# Shaping a nanobody against a Pseudomonadota virulence factor domain

An aspartate projects from a helix of the target, offering its charged side chain to the backbone of a nanobody loop. The target is a virulence factor domain-containing protein from Pseudomonadota, and the site spans helices, strands and a loop.

Target sequence: MAALTIVSWRGIPAQVIVKQGRKSAKVLLSPRFQHAIDRAAMRAGKGGSEAYMADWQRGAPRECGDDLQAEAEAEAARIEARFDDEALKRLVRQKGLACPA

Starting nanobody (VHH) sequence: QWQLVESGGGLVQAGGSLRLSCTASGFTLRNYAVGWYRQTAGNEREWVALIGIAGSTGYADSVKGRFTISRDNAKNTVYLQMNSLKPEDTAVYYCTALIIDDDINPLLYWGQGTPVTVSS

Backbone model:
């Protein structure tokens, strides 16, 4: 079984990685996610290189099928649909932090 | 194999301007955030500026309004335009490429540095 992981800056997804043994597939999300991460990081005062890098996160891996590229692309498409432009604008205003409890 | 090369440093009078360049070989800078640091004679290494993958920029308070970071992906180069230079800006300037690998390990590739001297 392959394992799928979402890589994020705080609450903003950036890429999907699917690994099986020594093989892997990686899909970057569309540019609007990178724009959102950039803007959220600058709002949070994370412009210093080390401070910016400290908030990158690897989500819990999830089992998926054995077609690594197809699994990564399918999850990326689901993320693209779930995070519309308004969701990303909200995350930027919140400095990348997910909705507070 | 992967290298960053800074250029454009030198001697300039206070109030003058310099443009530093950071050119990558062996990889494409477009895919990464790029930062500038400087190290003064007092052994302080400090962050100066950052340009993100999507082009958003950030600056240290000490240079905000005077320095501008920009990216030219066709030339695989990032620039630091430094205006209204002060003697306090005297330092060796380093560019860095900020890589995040598959295991979320931050990797900073450093150039050799380009010295900048601002005389009063």
């Amino acid at each position: 079984m392959a394992a799928l992981t979402i890589v994020s800056w705080r609450g903003i997804p950036a890429q999907v990685i699917v690994k099986q043994g020594r093989k892997s597939a990686k899909v970057l999300l569309s540019p609007r996610f990178q724009h959102a991460i950039d803007r959220a990081a600058m709002r949070a005062g994370k412009g210093g290189s080390e401070a910016y890098m400290a908030d990158w996160q690897r989500g819990a891996p999830r089992e998926c099928g054995d077609d690594l590229q197809a699994e990564a692309e399918a999850e990326a498409a689901r993320i693209e649909a779930r995070f519309d432009d308004e969701a990303l604008k909200r995350l930027v205003r919140q400095k990348g932090l997910a909705c507070p409890a | 194999q992967w290298q960053l090369v800074e250029s454009g440093g030198g001697l300039v009078q206070a109030g003058g301007s310099l443009r530093l360049s950071c050119t990558a070989s062996g990889f494409t800078l477009r895919n990464y955030a790029v930062g500038w640091y400087r190290q003064t004679a007092g052994n302080e290494r400090e962050w100066v500026a950052l340009i993100g993958i999507a082009g958003s920029t950030g600056y240290a308070d000490s240079v905000k309004g005077r320095f501008t970071i920009s990216r030219d992906n066709a030339k695989n180069t990032v620039y630091l335009q430094m205006n209204s230079l002060k003697p306090e800006d005297t330092a060796v300037y380093y560019c860095t490429a900020l890589i995040i690998d598959d295991d979320i390990n931050p990797l900073l590739y450093w150039g050799q540095g380009t010295p900048v001297t601002v005389s009063s």

All structures and effects described here come from computation, with no experimental measurement. Residues are numbered sequentially along each chain, not by an antibody scheme.

The aspartate is target D38, and at the start it hydrogen bonds to the backbone of binder A54, G55 and S56 in CDR2. CDR3 meets target K19, M53, W56 and R58, while the framework lies against target G47 to S49. Each variant is built on the best design so far, the incumbent, and compared with it.

## G52I + S56A

In CDR2, binder G52 grazes target D38, while S56 rests against target D38 and M42. What happens with isoleucine at 52 and alanine at 56?

Result: Computed binding goes down. No reliable pose emerges, so contacts cannot explain the loss or assign it to either substitution.

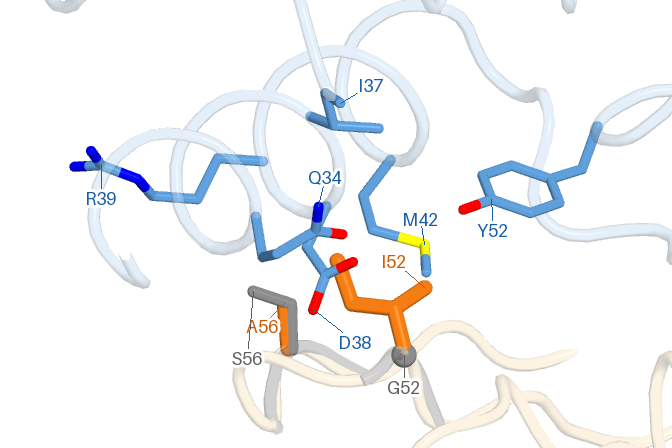
G52I and S56A are overlaid on the incumbent's pose near target Q34, D38, M42 and Y52, with old side chains gray, new ones orange and target residues blue. The close-ups each come from a single predicted structure, whose polar contacts are dashed; only those that persist from model to model count as bonds in the text.

## G55D + I100V

The backbone of binder G55 bonds to target D38, and I100 in CDR3 leans on target W56. How do an added carboxylate and a shorter hydrophobic side chain fare?

Result: The variant is expected to be a weaker binder. Its placement is uncertain, but repulsion from target D38 and reduced reach toward W56 are both plausible.

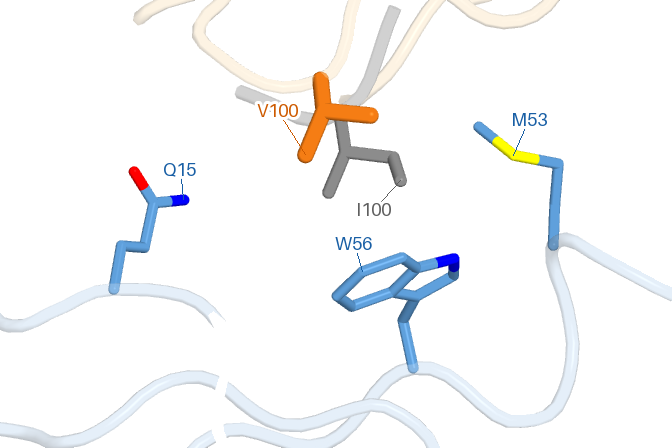
I100V is superimposed on the incumbent's pose beside target Q15, M53 and W56.

## S56A + I104G

Binder S56 contacts target D38 and M42, and I104 in CDR3 lies against target R58. What does trimming both side chains do?

Result: Computed binding goes up, and both substitutions carry forward. A56 still rests on target D38 and M42, though without the backbone hydrogen bond in this model. G104 only skims target V7, I17 and R58. Binder I100 gains target Q15, while L50 loses target M42 and A54 loses target Q34. Glycine may let CDR3 settle against the strands, but neither substitution is tested alone.

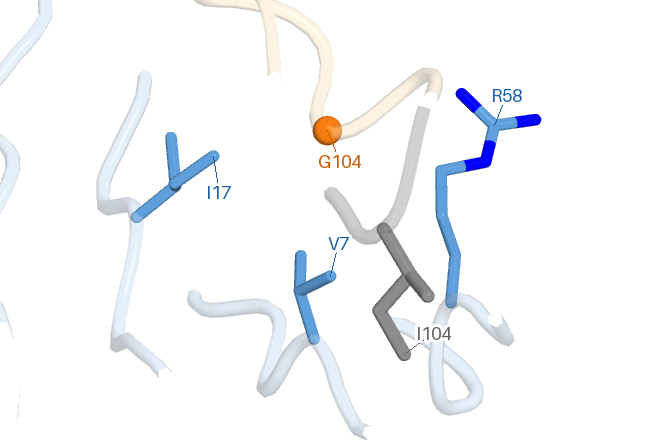
I104G appears near target V7, I17 and R58, with the old binder laid onto the new pose.

## G58V + G104Y

Binder G58 in CDR2 has no consistent target contact, and G104 sits lightly by target V7, I17 and R58. What if these glycines become valine and tyrosine?

Result: The pair is predicted to diminish binding sharply, and the complex cannot be modelled with confidence. Either glycine may supply space or flexibility that its loop needs.

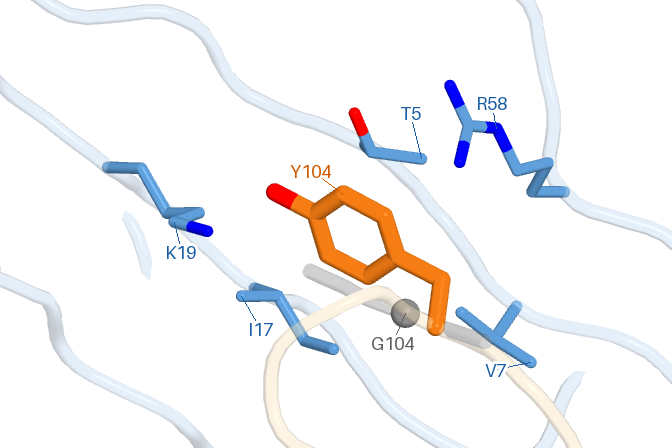
G104Y is shown among target T5, V7, I17, K19 and R58.

## I53R + I100Q

Binder I53 in CDR2 touches target Q34 and bonds through its backbone to D38. Binder I100 nestles against target V7, Q15 and W56, with a backbone bond to K26. How do polar replacements compare?

Result: A weaker binder is expected. There is no dependable pose, although the loss of hydrophobic contact is a reasonable guess at the cause.

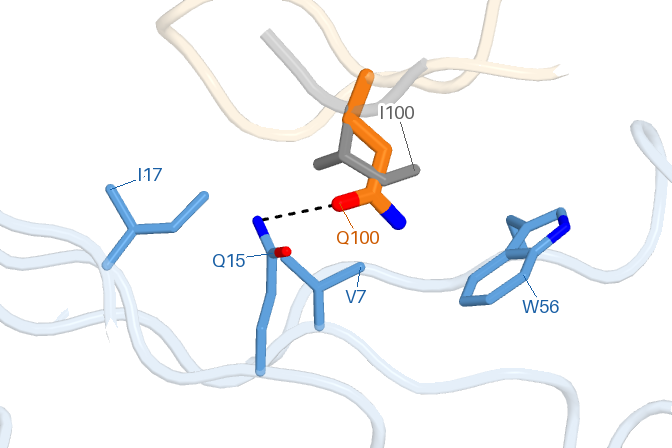
I100Q is drawn with target V7, Q15, I17 and W56.

## A54R + L98F

Binder A54 sits against target H35 and D38, and L98 in CDR3 meets target Y52, M53 and W56. What follows when both grow?

Result: Computed binding goes down steeply. Either larger side chain might crowd a close fit, but no trustworthy pose is available to check this.

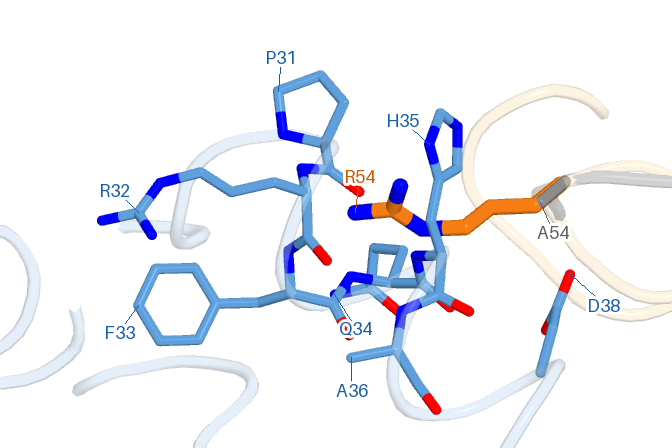
A54R is overlaid on the incumbent's pose near target Q34, H35 and D38.

## A54N + I100H

Binder A54 faces target H35 and D38, while I100 covers target V7, Q15 and W56. How do an amide and an imidazole serve in these places?

Result: They are predicted to diminish binding, and the binding geometry is unresolved. Histidine may suit the largely nonpolar patch less well than isoleucine, though N54 could also contribute.

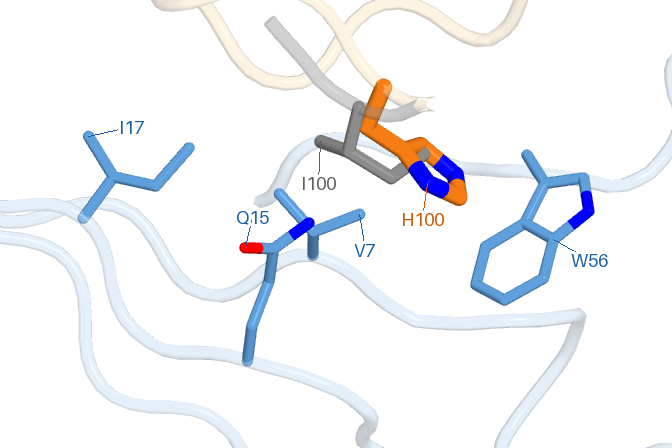
I100H appears beside target V7, Q15, I17 and W56.

## A54S + T57F

Binder A54 contacts target H35 and D38, and T57 in CDR2 just reaches target M42. What do a hydroxyl at 54 and a ring at 57 change?

Result: Computed binding holds about level, and the incumbent stays. S54 keeps alanine's contacts and adds a hydrogen bond to target D38, while F57 remains marginal to M42. The new bond may only repay the cost of shedding water.

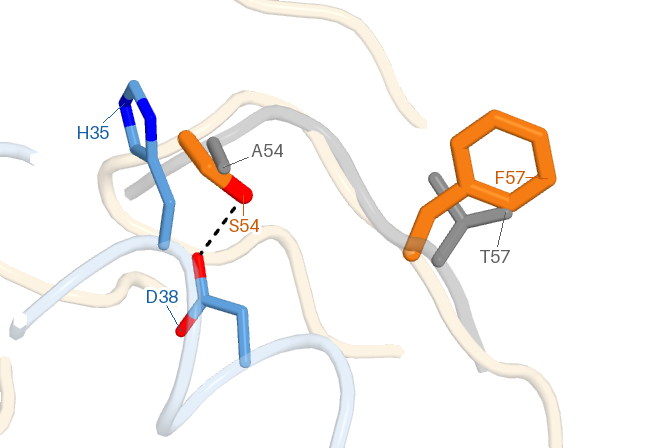
A54S and T57F are shown with target H35 and D38.

## G104P

Binder G104 makes glancing contact with target V7, I17 and R58. What is the effect of a rigid proline here?

Result: This is expected to be a much weaker binder, with no well-defined pose. Proline restricts the backbone and may prevent the shape CDR3 adopts in the incumbent.

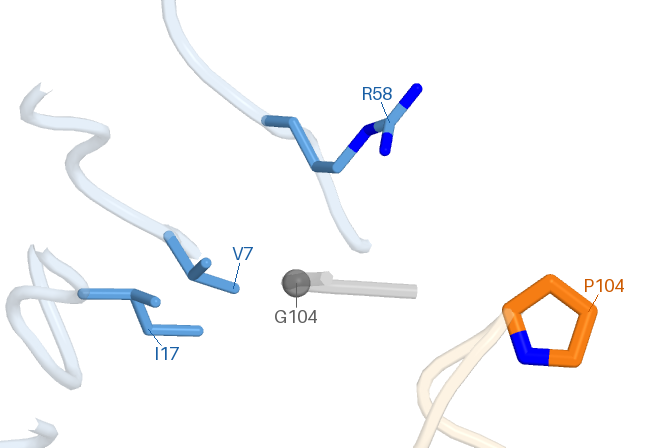
G104P is superimposed on the incumbent's pose by target V7, I17 and R58.

## G55N + L107Y

Binder G55 now only brushes target D38, as L107 in CDR3 brushes target M53. How do asparagine and tyrosine perform?

Result: The pair is predicted to boost binding and joins the incumbent. The N55 backbone bonds to target D38, Y107 stays at the fringe of target M53, and framework Y37 gains a hydrogen bond to target S49. The added bonds may explain the gain, but credit cannot be split between the substitutions.

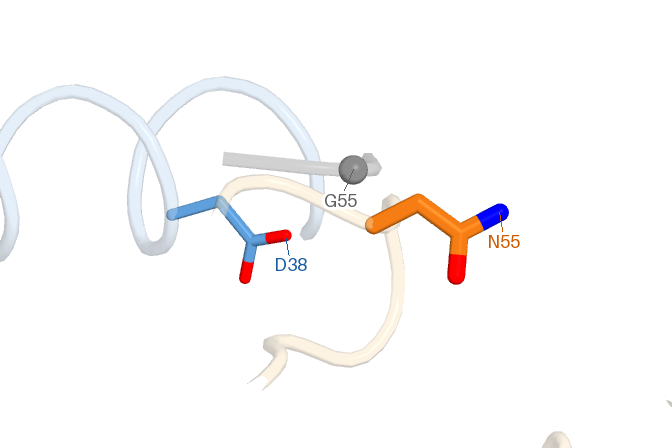
G55N is drawn next to target D38.

## L50Y + I100F

Binder L50 in CDR2 rests on target Y52, and I100 on target V7, Q15 and W56. What if both become aromatic?

Result: Computed binding goes down. Y50 leaves target Y52 and merely skims A41 and M42. F100 keeps target V7 and W56 but loses Q15 and the backbone bond to K26. A backbone bond from binder A56 to target D38, present in the incumbent, also disappears. The rings seem to fit less well than the branched chains.

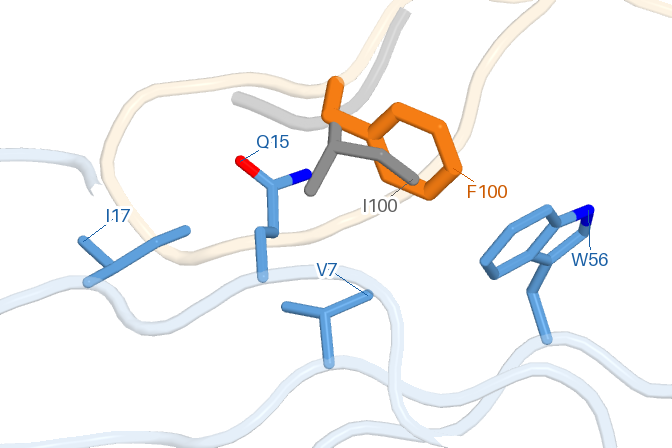
I100F is shown against target V7, Q15, I17 and W56.

## L50D + P106K

Binder L50 touches target Y52, and P106 in CDR3 lies on target M53 and W56. How does the site respond to charges at these positions?

Result: A far weaker binder is expected. No convincing pose is found, but placing charges against these aromatic and nonpolar residues is probably costly.

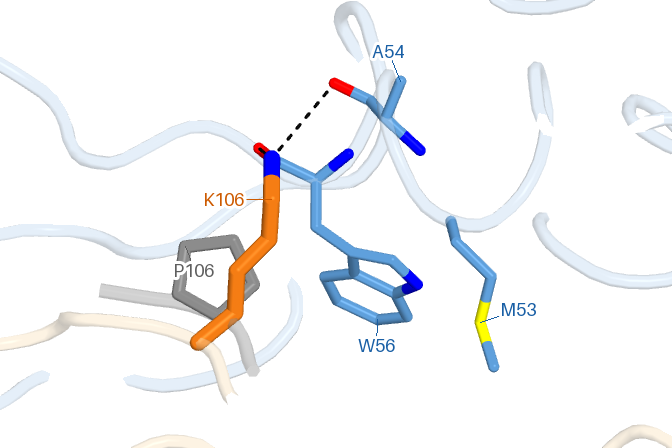
P106K appears with the target's M53, A54 and W56.

## G52D

Binder G52 lies at the edge of contact with target D38. What does an aspartate do here?

Result: It is predicted to diminish binding. D52 sits close to the like charge of target D38, and the pose shifts, plausibly through repulsion. Binder R45 gains a backbone bond to target S49 and W47 meets target M42, but binder E44 approaches another like charge, target E50. Binder Y37 loses its hydrogen bond to target S49, and L50 and I53 lose target Y52 and Q34, respectively.

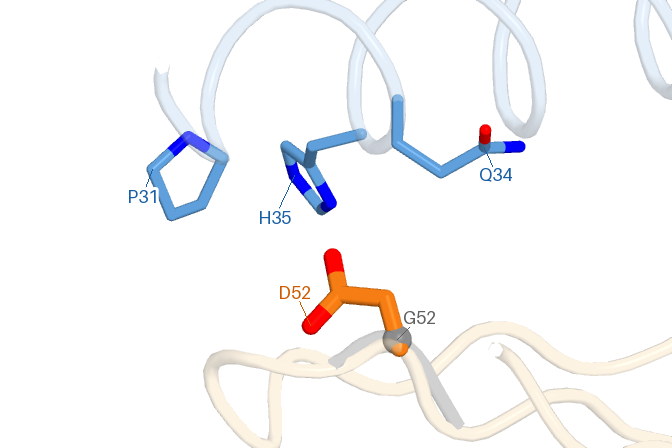
G52D is shown with target P31, Q34 and H35, with the old binder laid onto the new pose.

## G52H

Binder G52 has no side chain and only faint contact with target D38. How does histidine compare?

Result: Computed binding goes up by a large margin, and this variant becomes the incumbent. H52 fits against target D38, G47 and Y52 and hydrogen bonds to the G47 backbone, although binder I53 loses its backbone bond to target D38. The flat, polar ring probably fills unused space while satisfying a hydrogen-bond partner there.

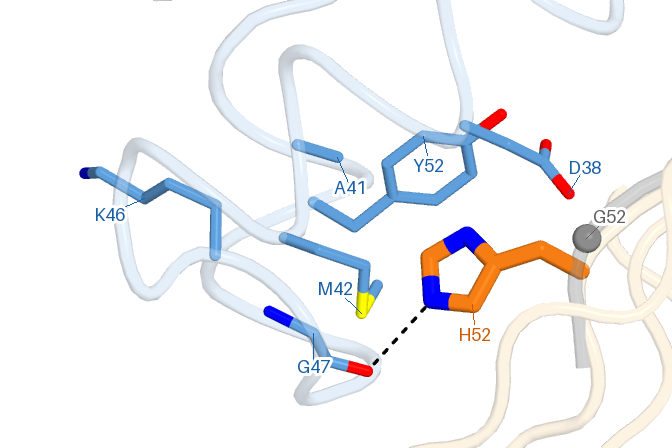
G52H is drawn among target D38, A41, M42, K46, G47 and Y52.

## A33W

Binder A33 in CDR1 lightly touches target Y52. What happens with a tryptophan in its place?

Result: The substitution is predicted to diminish binding greatly. The pose is uncertain, but the indole may be too large for the space beside target Y52.

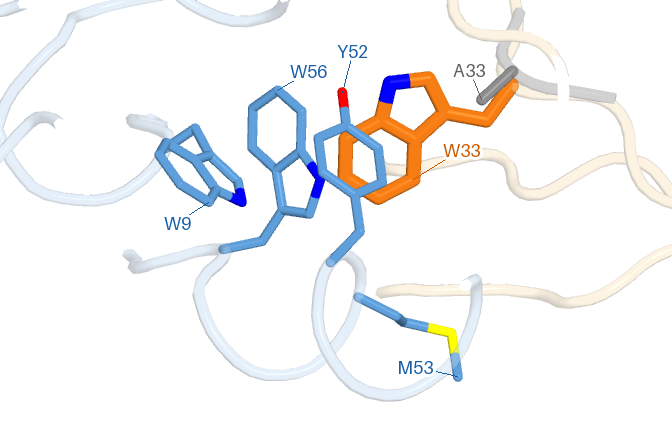
A33W is overlaid on the incumbent's pose near target W9, Y52, M53 and W56.

## I53V

Binder I53 leans on target Q34. Does shortening it by one carbon matter?

Result: Computed binding is essentially unchanged, so I53 stays. V53 keeps the contact with target Q34 and gains a backbone bond to D38. Binder N55 and A56 lose their backbone bonds to that aspartate, and A56 no longer rests against it. These changes may roughly offset one another.

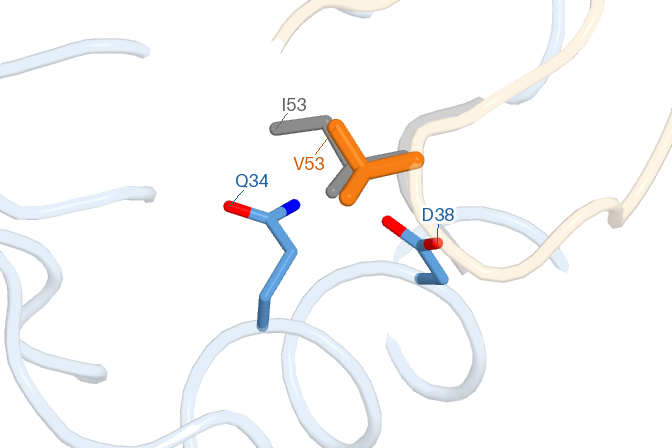
I53V appears beside target Q34 and D38.

## G104R + L108K

In CDR3, binder G104 skims target V7, I17 and R58, and L108 contacts target M53. What comes of making both positively charged?

Result: The variant is expected to be a weaker binder. K108 retains target M53 and forms a salt bridge with E50, while R104 only grazes target R58. Binder D101 and D102 gain backbone bonds to target K26 and R58, respectively, and D103 settles against target K19. However, binder I100 loses target Q15 and its backbone bond to K26, and D102 loses its bond to target S24. This rearrangement apparently costs more than the new contacts return.

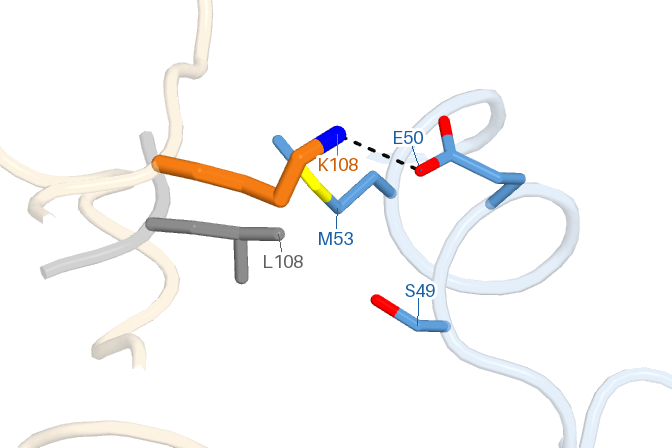
L108K is shown with target S49, E50 and M53.

## G104D

Binder G104 lies just within reach of target V7, I17 and the positive R58. How does a negative side chain fare?

Result: Computed binding goes down sharply, with no reliable pose to show a salt bridge. Aspartate may constrain the loop or sit poorly beside nonpolar target V7 and I17.

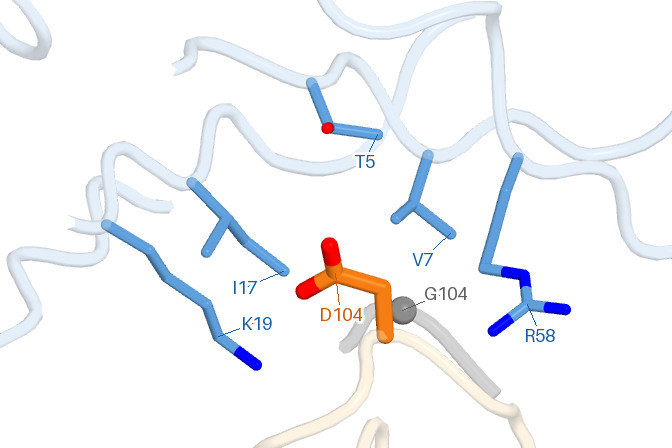
G104D is drawn near target T5, V7, I17, K19 and R58.

## G52H + G55N + S56A + I104G + L107Y

The best design of the series carries these substitutions and is expected to be a much stronger binder than the start. Its interface is modelled with confidence.

Final sequence: QWQLVESGGGLVQAGGSLRLSCTASGFTLRNYAVGWYRQTAGNEREWVALIHIANATGYADSVKGRFTISRDNAKNTVYLQMNSLKPEDTAVYYCTALIIDDDGNPYLYWGQGTPVTVSS

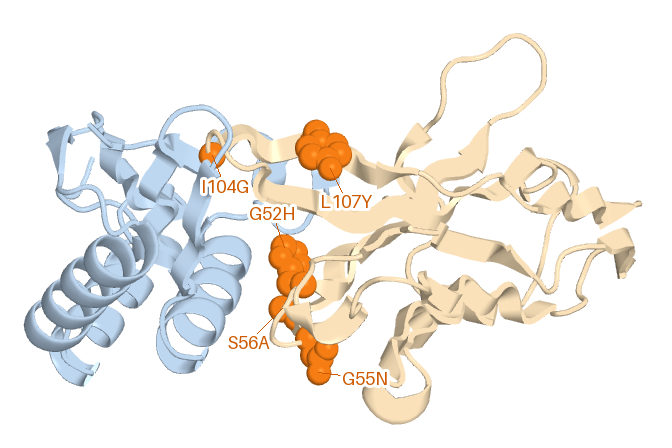
The whole final complex shows the target in pale blue and the binder in pale orange, with side chains that differ from the start as orange spheres.

## What this target wants from a binder

Around target D38, the predictions favor backbone hydrogen bonds from binder positions 54 to 56, here alanine, asparagine and alanine. Valine at 53 and serine at 54 appear tolerated. Histidine at 52 gives the clearest individual gain, linking target D38, G47 and Y52. Acidic side chains near this aspartate are disfavored.

Across target V7, Y52, M53 and W56, the models favor aliphatic binder residues: L50, L98, I100, P106 and L108. Variants replacing them all have lower computed binding, though each also carries a second substitution. Around this patch, binder D102 and D103 pair with target K26 and K19, N105 bonds to target R58, and framework Y37 and W47 rest on target S49.

The predictions also favor glycine at binder 104 and a small residue at 33. The clearest things to avoid, each tested alone, are proline or aspartate at 104, tryptophan at 33 and aspartate at 52.